The binder covered a surface of a Streptomyces PqqD family protein where largely hydrophobic helices lie beside a stretch of strand and an acidic loop. The starting design was a 71-residue minibinder that met this surface with two helices.

Target sequence: MSSIGWCRHFSDPALEVAVRVRPTPGVVAAAVDADGCLELRADYVAGSGRFRCGPVGTAMWIVLRRHDGDAGIAADTLAKLWNTAPENARADLDIWVEEMRDAGLLCVQPAP

Starting binder sequence: PSLSELEEEIIEKLIKAMAEFFLKRRGKRNPKNPKPRKSPKPEDEDDEEARKRFRKLISASGPIIQLILNQ

Predicted complex (target, then binder):
């Protein structure tokens, strides 16, 4: 029986190891408005330190924060609550996280 | 910090509503309506009622939302 060659390759599981996605220091979640949009503020960025997520981003923020930045658990939670394929939920979360990192609102840390 | 069982249920309802209401609308949107009518379709009226329910859910959940944001 082939004991090794297959279990490491179909999606590179090593990339799932031990990262946490957390707010950049100085970023606060200020409010959720009546349309479900989250407002984030970054005190260290003058004039353009505000960011607004649509309702889907609000849900991602909430679930990610509830699970201490564990994107794997957050994606699985979203998939269950949204009744969608886990790989689709993870792809959507990854896109949103990259946008938030690009804006300086989230950072990826090695865990622990 | 942990949330009560009731608070967790409310959060789950919020997250489900955000996806069902906005993700499904985005996928169901008809971007190619070559003959727009002056009056909205009946489905548009049902969507407006669903949006009002969503806004009520958000408003009623304000204290729990704020608790989560402050974590």

Nothing was measured; all structures and effects on binding were predicted by a model. Each variant was built from, and compared with, the best design so far, termed the parent. Residues belong to the binder unless assigned to the target.

The p.Ile15Glu + p.Phe22Trp variant merited a look because it was predicted to impair binding severely. Ile15 had nestled among target Ala59, Val63, Leu81 and Trp82, and Phe22 had rested on target Pro55. The variant could not be placed reliably. Burying a carboxylate in that hydrophobic patch was a likely cost, although the bulkier tryptophan may have contributed.

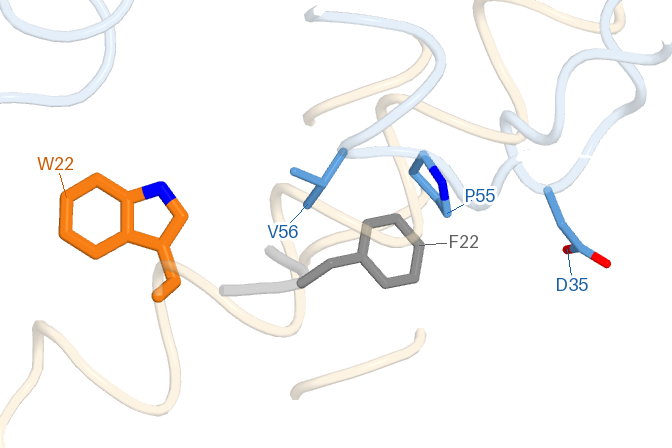
The p.Phe22Trp mutation overlaid on the parent's pose, with the old side chain gray, the new one orange, and target Asp35, Pro55 and Val56 blue. In every panel, a dashed line is a polar contact in that particular model; the text counts only contacts that most of the models share.

Per the model, p.Ala19Gln + p.Phe54Arg probably impaired recognition of the target, and by a wide margin. Ala19 had lain against target Trp82, and Phe54 against target Asp35 and Gly36. No dependable binding mode emerged, despite the acid near the new arginine. Either polar substitution could have disrupted nonpolar packing.

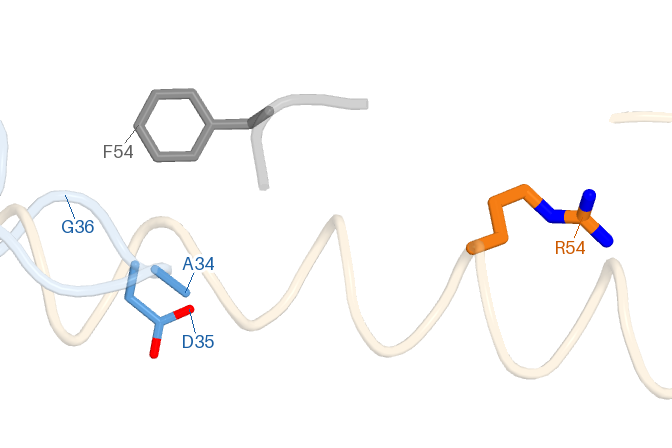
The p.Phe54Arg mutation overlaid on the parent's pose, beside target Ala34, Asp35 and Gly36.

The p.Ile15Val + p.Ala19Met pair was predicted to render the binder about as potent at binding as the parent, and was not kept. The shorter Val15 lost target Val63 but retained its other partners and the backbone hydrogen bond to target Trp82. Met19 leaned on that tryptophan as alanine had, and Ile11 gained target Ile62. The patch apparently tolerated hydrophobic residues of differing size.

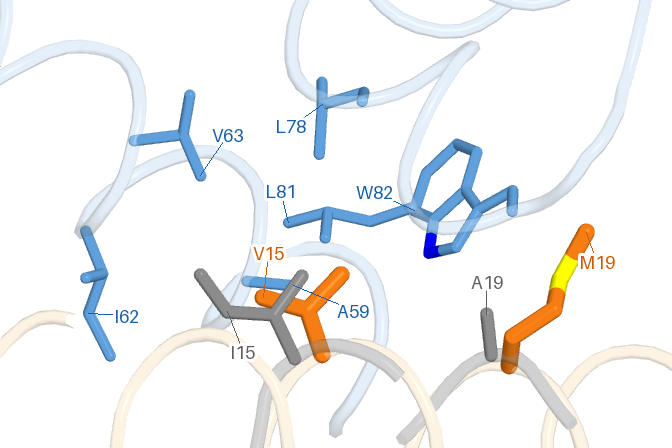
The p.Ile15Val + p.Ala19Met mutations with target Ala59, Val63, Leu81 and Trp82.

The p.Arg51His + p.Arg55Gln variant's modelled grip was no tighter or looser than before, so the parent stayed. Arg55 had formed a salt bridge with target Asp35, which Arg51 only grazed. Both replacements hydrogen-bonded to that aspartate, plausibly compensating for the lost charge pair.

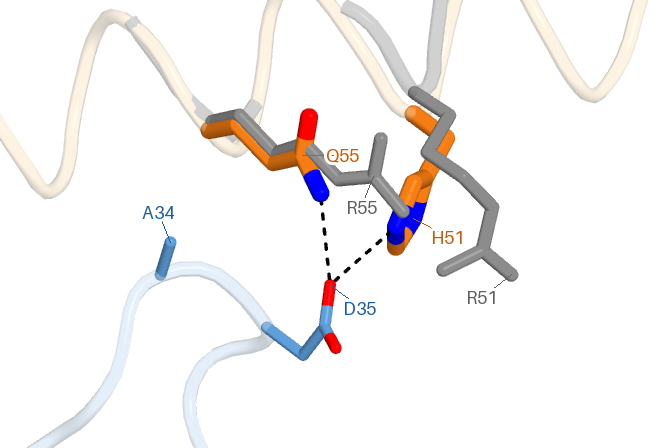
The p.Arg51His + p.Arg55Gln mutations beside target Ala34 and Asp35.

The p.Ala19Gly + p.Phe22Tyr variant deserved attention because it improved predicted binding, and it became the parent. Whereas Phe22 had contacted target Pro55, Tyr22 settled against target Val56, Trp82, Thr84 and Asp92, hydrogen-bonding to the aspartate. Tyrosine's ring and hydroxyl probably suited this partly polar site. Gly19 nearly relinquished target Trp82, and its contribution was not isolated. Elsewhere, Ile15 gained target Ile62, and Ile58 gained target Gly36.

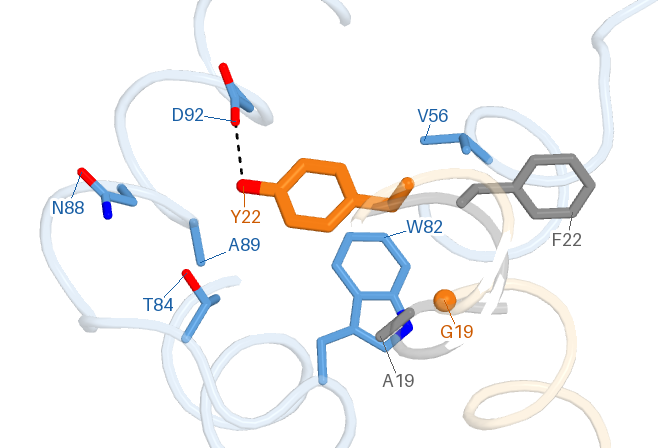
The p.Ala19Gly + p.Phe22Tyr mutations, with the old binder overlaid on the new pose, near target Val56, Trp82, Thr84 and Asp92.

According to the model, p.Leu14Lys + p.Tyr22Asn probably impaired recognition greatly. No trustworthy complex was obtained. Asparagine was presumably too small to reproduce the tyrosine's packing while reaching target Asp92, and lysine introduced a charge where Leu14 had brushed the hydrophobic target Ile62.

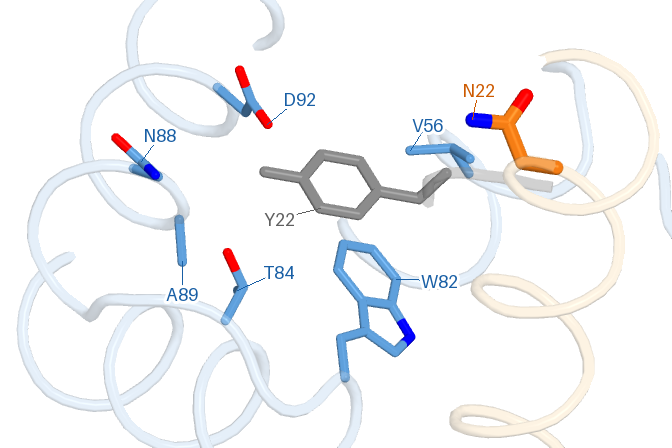
The p.Tyr22Asn mutation with target Val56, Trp82, Thr84 and Asp92.

The p.Ile11Ala + p.Ile15Val pair was expected to leave binding potency roughly unchanged, and was not carried forward. Both smaller side chains kept their partners: target Arg66 for Ala11, and target Ala59, Ile62, Val63, Leu81 and Trp82 for Val15. New hydrogen bonds from the second helix to target Ala30 and Trp61 brought no evident net benefit.

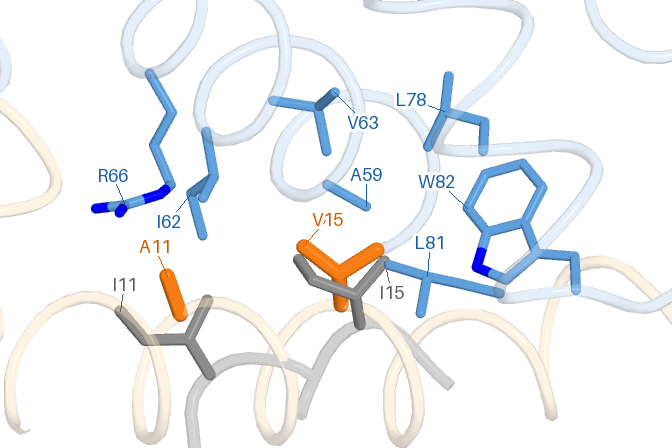
The p.Ile11Ala + p.Ile15Val mutations with target Ala59, Ile62, Val63, Arg66, Leu81 and Trp82.

The p.Phe54Ile + p.Leu69Ile variant's computed grip was tighter than before, making it the new parent. Ile69 kept leucine's contacts with target Ala29, Ala31 and Leu38 and added target Val32 and Trp61, with a backbone hydrogen bond to the latter. Ile54 merely skimmed the acidic loop, whereas Phe54 had pressed against target Asp35, Gly36 and Pro55. A better fit of the β-branched Ile69 between strand and helix was one plausible explanation, though neither mutation was tested alone.

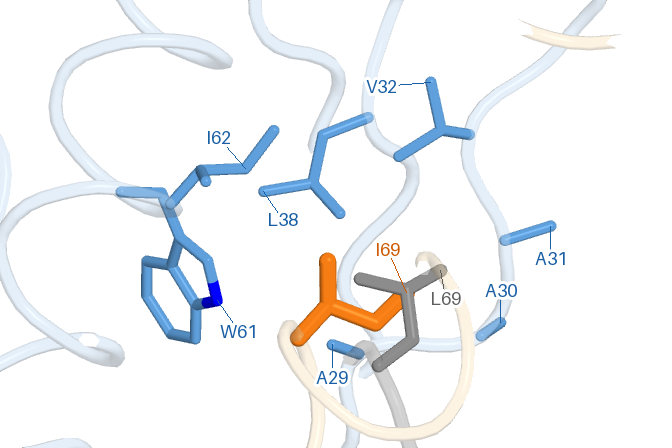
The p.Leu69Ile mutation among target Ala29, Ala31, Val32, Leu38 and Trp61.

The p.Ile65Val + p.Ile69Met variant was of interest because it weakened predicted binding. Val65 scarcely reached target Val32, against which Ile65 had packed. Met69 exchanged target Ala31 for target Ile62 and lost the backbone hydrogen bond to target Trp61, while Asn70 slipped off target Ala29. As both substitutions were nonpolar, shape seemed to matter here.

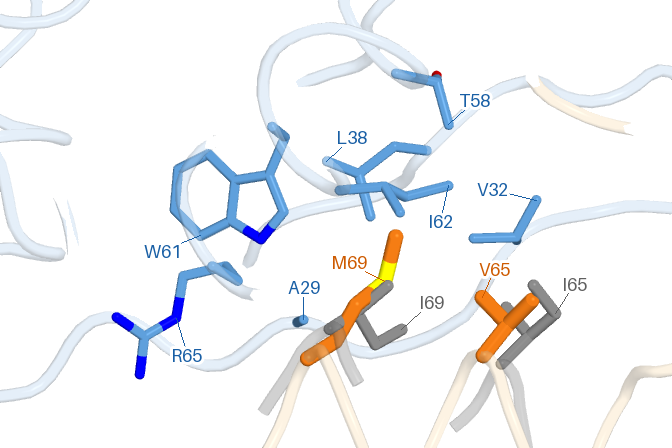
The p.Ile65Val + p.Ile69Met mutations with target Ala29, Val32, Leu38, Trp61 and Ile62.

Per the model, p.Tyr22Ser + p.Arg55Lys probably impaired recognition. Of the tyrosine's partners, Ser22 retained only target Val56, forfeiting the hydrogen bond to target Asp92. Lys55 preserved both the contact with target Ala34 and the salt bridge to target Asp35, so removal of the tyrosine was the likelier cause.

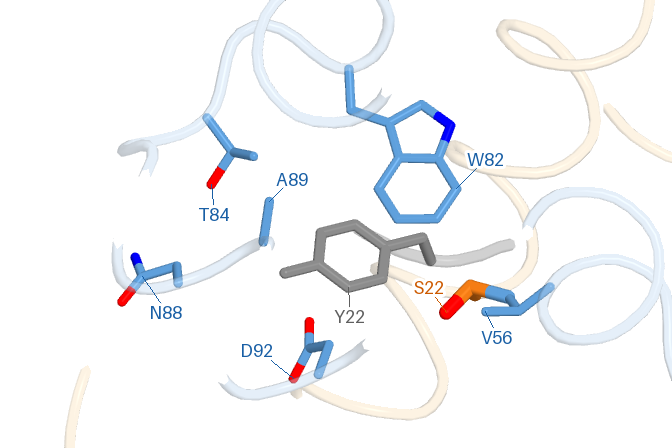
The p.Tyr22Ser mutation near target Val56, Trp82, Thr84 and Asp92.

The p.Phe21Gln + p.Ile64Val pair was predicted to render the binder far less potent at binding than the parent. Phe21 had lain against target Pro55, a favorable pairing of rings, whereas Gln21 hardly met it. Position 64 made no stable target contact with either side chain. Packing by Leu3, Arg55 and Ile68 also diminished, but the contacts did not fully explain so large a drop.

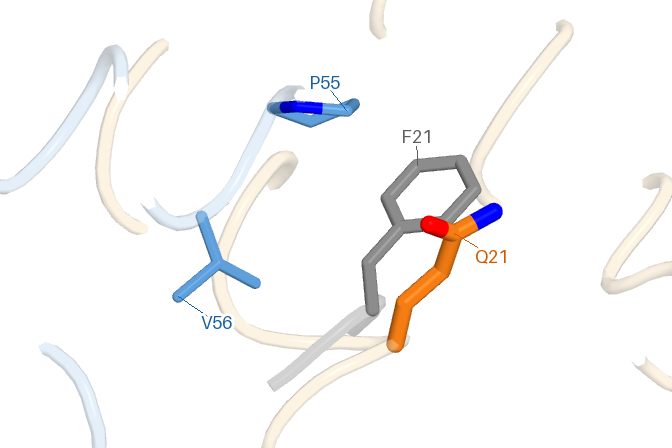
The p.Phe21Gln mutation beside target Pro55 and Val56.

The p.Ile58Val + p.Gly62Arg variant's predicted hold on the target was firmer than before, and both mutations were carried forward. Gly62 had made no lasting contact, but Arg62 hydrogen-bonded to the backbone of target Val32, suggesting that a long donor suited this strand. Val58 gave up target Ala34 and only brushed target Val32 and Asp33. Gln71 also gained a hydrogen bond to the backbone of target Arg65.

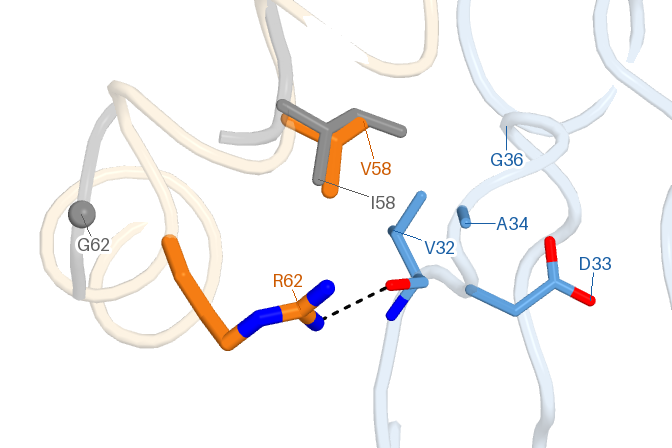
The p.Ile58Val + p.Gly62Arg mutations with target Val32, Asp33, Ala34 and Gly36.

The p.Leu14Phe + p.Arg55Lys variant warranted a look because it sharply impaired modelled binding. Phe14 pressed on target Ile62, which leucine had only grazed, and Lys55 kept arginine's contacts. However, Leu3 and Ile68 lost target Arg66, and Ile69 no longer packed against target Trp61. The larger ring may have displaced neighboring contacts, though a cost from lysine could not be excluded.

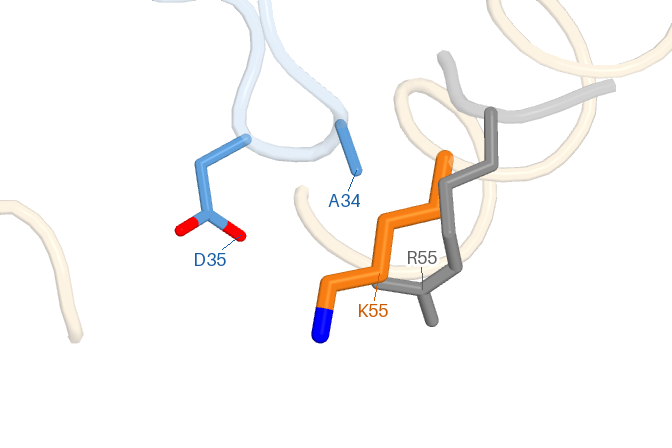
The p.Arg55Lys mutation beside target Ala34 and Asp35.

In the model, p.Ile54Thr + p.Arg62Asp probably impaired recognition severely. Thr54 skimmed the target loop much as isoleucine had. Asp62 lost the hydrogen bond to target Val32, and those from Gln66 and Gln71 to the target backbone also disappeared. An aspartate side chain cannot donate to a carbonyl, and this one may have been repelled by target Asp33 and Asp35.

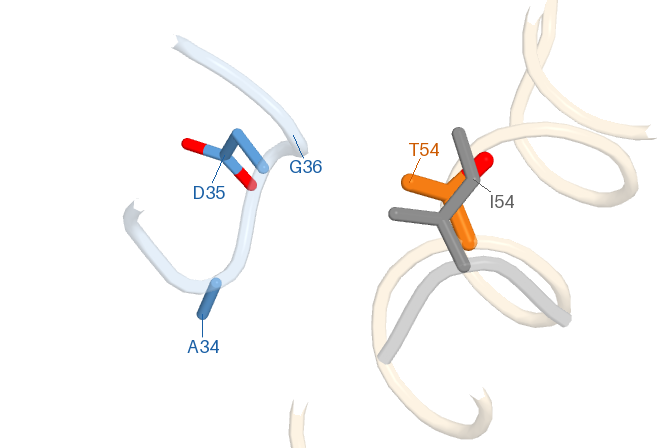
The p.Ile54Thr mutation near target Ala34, Asp35 and Gly36.

The p.Glu7Ile + p.Leu23His pair was computed to leave the binder about as potent at binding as the parent, which was retained. Ile7 lightly touched target Arg66, where glutamate had lacked a stable partner. His23 hydrogen-bonded to the backbone of target Trp82, a residue Leu23 had scarcely reached. Losses elsewhere, including the hydrogen bond from Arg26 to target Asn88, may have offset these gains.

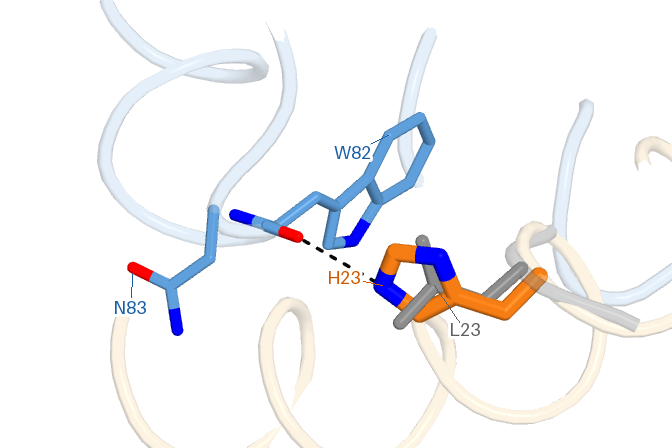
The p.Leu23His mutation beside target Trp82 and Asn83.

The p.Glu8Gln + p.Lys16Glu variant's expected grip was essentially unchanged, and it was not adopted. Gln8 lost the salt bridge to target Arg66, and that between Arg55 and target Asp35 also lapsed, suggesting that neither was decisive. Glu16 rested on target Leu81 as lysine had, presumably through its methylene groups.

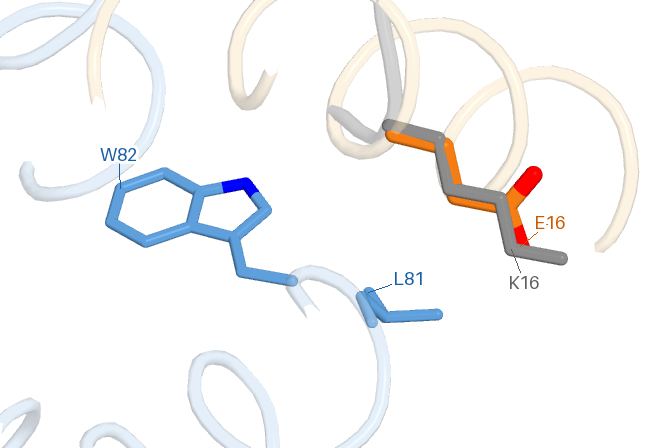
The p.Lys16Glu mutation with target Leu81 and Trp82.

The p.Phe21Arg + p.Leu23Met variant was worth noting because it hardly moved predicted binding, leaving the parent in place. Arg21 lost phenylalanine's contact with target Pro55, and Arg26 lost target Asn88, while Met23 engaged target Trp82 more fully than leucine had. That packing may have compensated; the ring at position 21 was evidently dispensable in this combination.

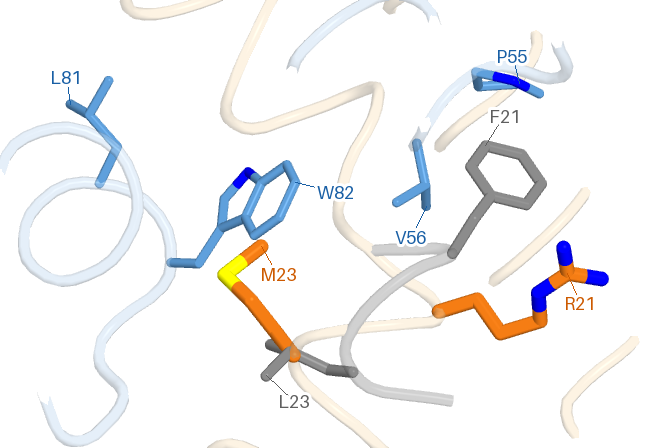
The p.Phe21Arg + p.Leu23Met mutations with target Pro55, Val56, Leu81 and Trp82.

The best design overall carried p.Ala19Gly + p.Phe22Tyr + p.Phe54Ile + p.Ile58Val + p.Gly62Arg + p.Leu69Ile and was predicted to bind far better than the starting design.

Final binder sequence: PSLSELEEEIIEKLIKAMGEFYLKRRGKRNPKNPKPRKSPKPEDEDDEEARKRIRKLVSASRPIIQLIINQ

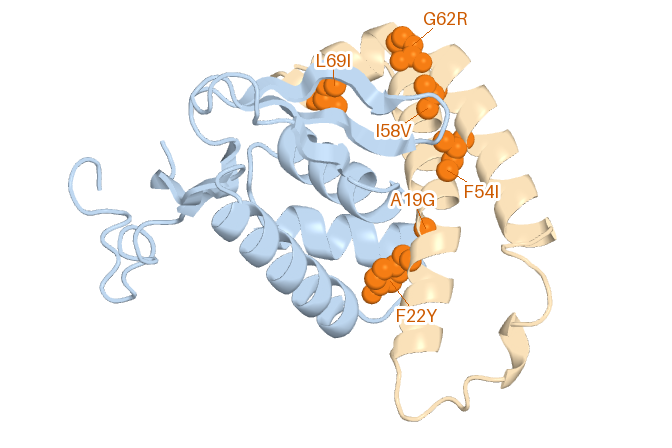
The final complex, with the target pale blue, the binder pale orange, and side chains differing from the start shown as orange spheres.

On the first helix, the predictions favored hydrophobic coverage of the target's helices: isoleucine or valine at position 15 against target Ala59, Leu81 and Trp82, alongside the unvaried Met18. Position 22 was best served by tyrosine, which combined aromatic packing with a hydrogen bond to target Asp92. On the second helix, they favored isoleucines at positions 65 and 69 over the target's nonpolar strand residues, and arginine at position 62 to reach the backbone of target Val32. The peripheral salt bridges from positions 8 and 55 appeared replaceable.

Because mutations came in pairs, these preferences remained inferences. With that caveat, the predictions argued against charge at position 15, small polar residues at 22, an acid at 62, lysine or phenylalanine at 14, glutamine at 21, and reshaping Ile65 and Ile69 together.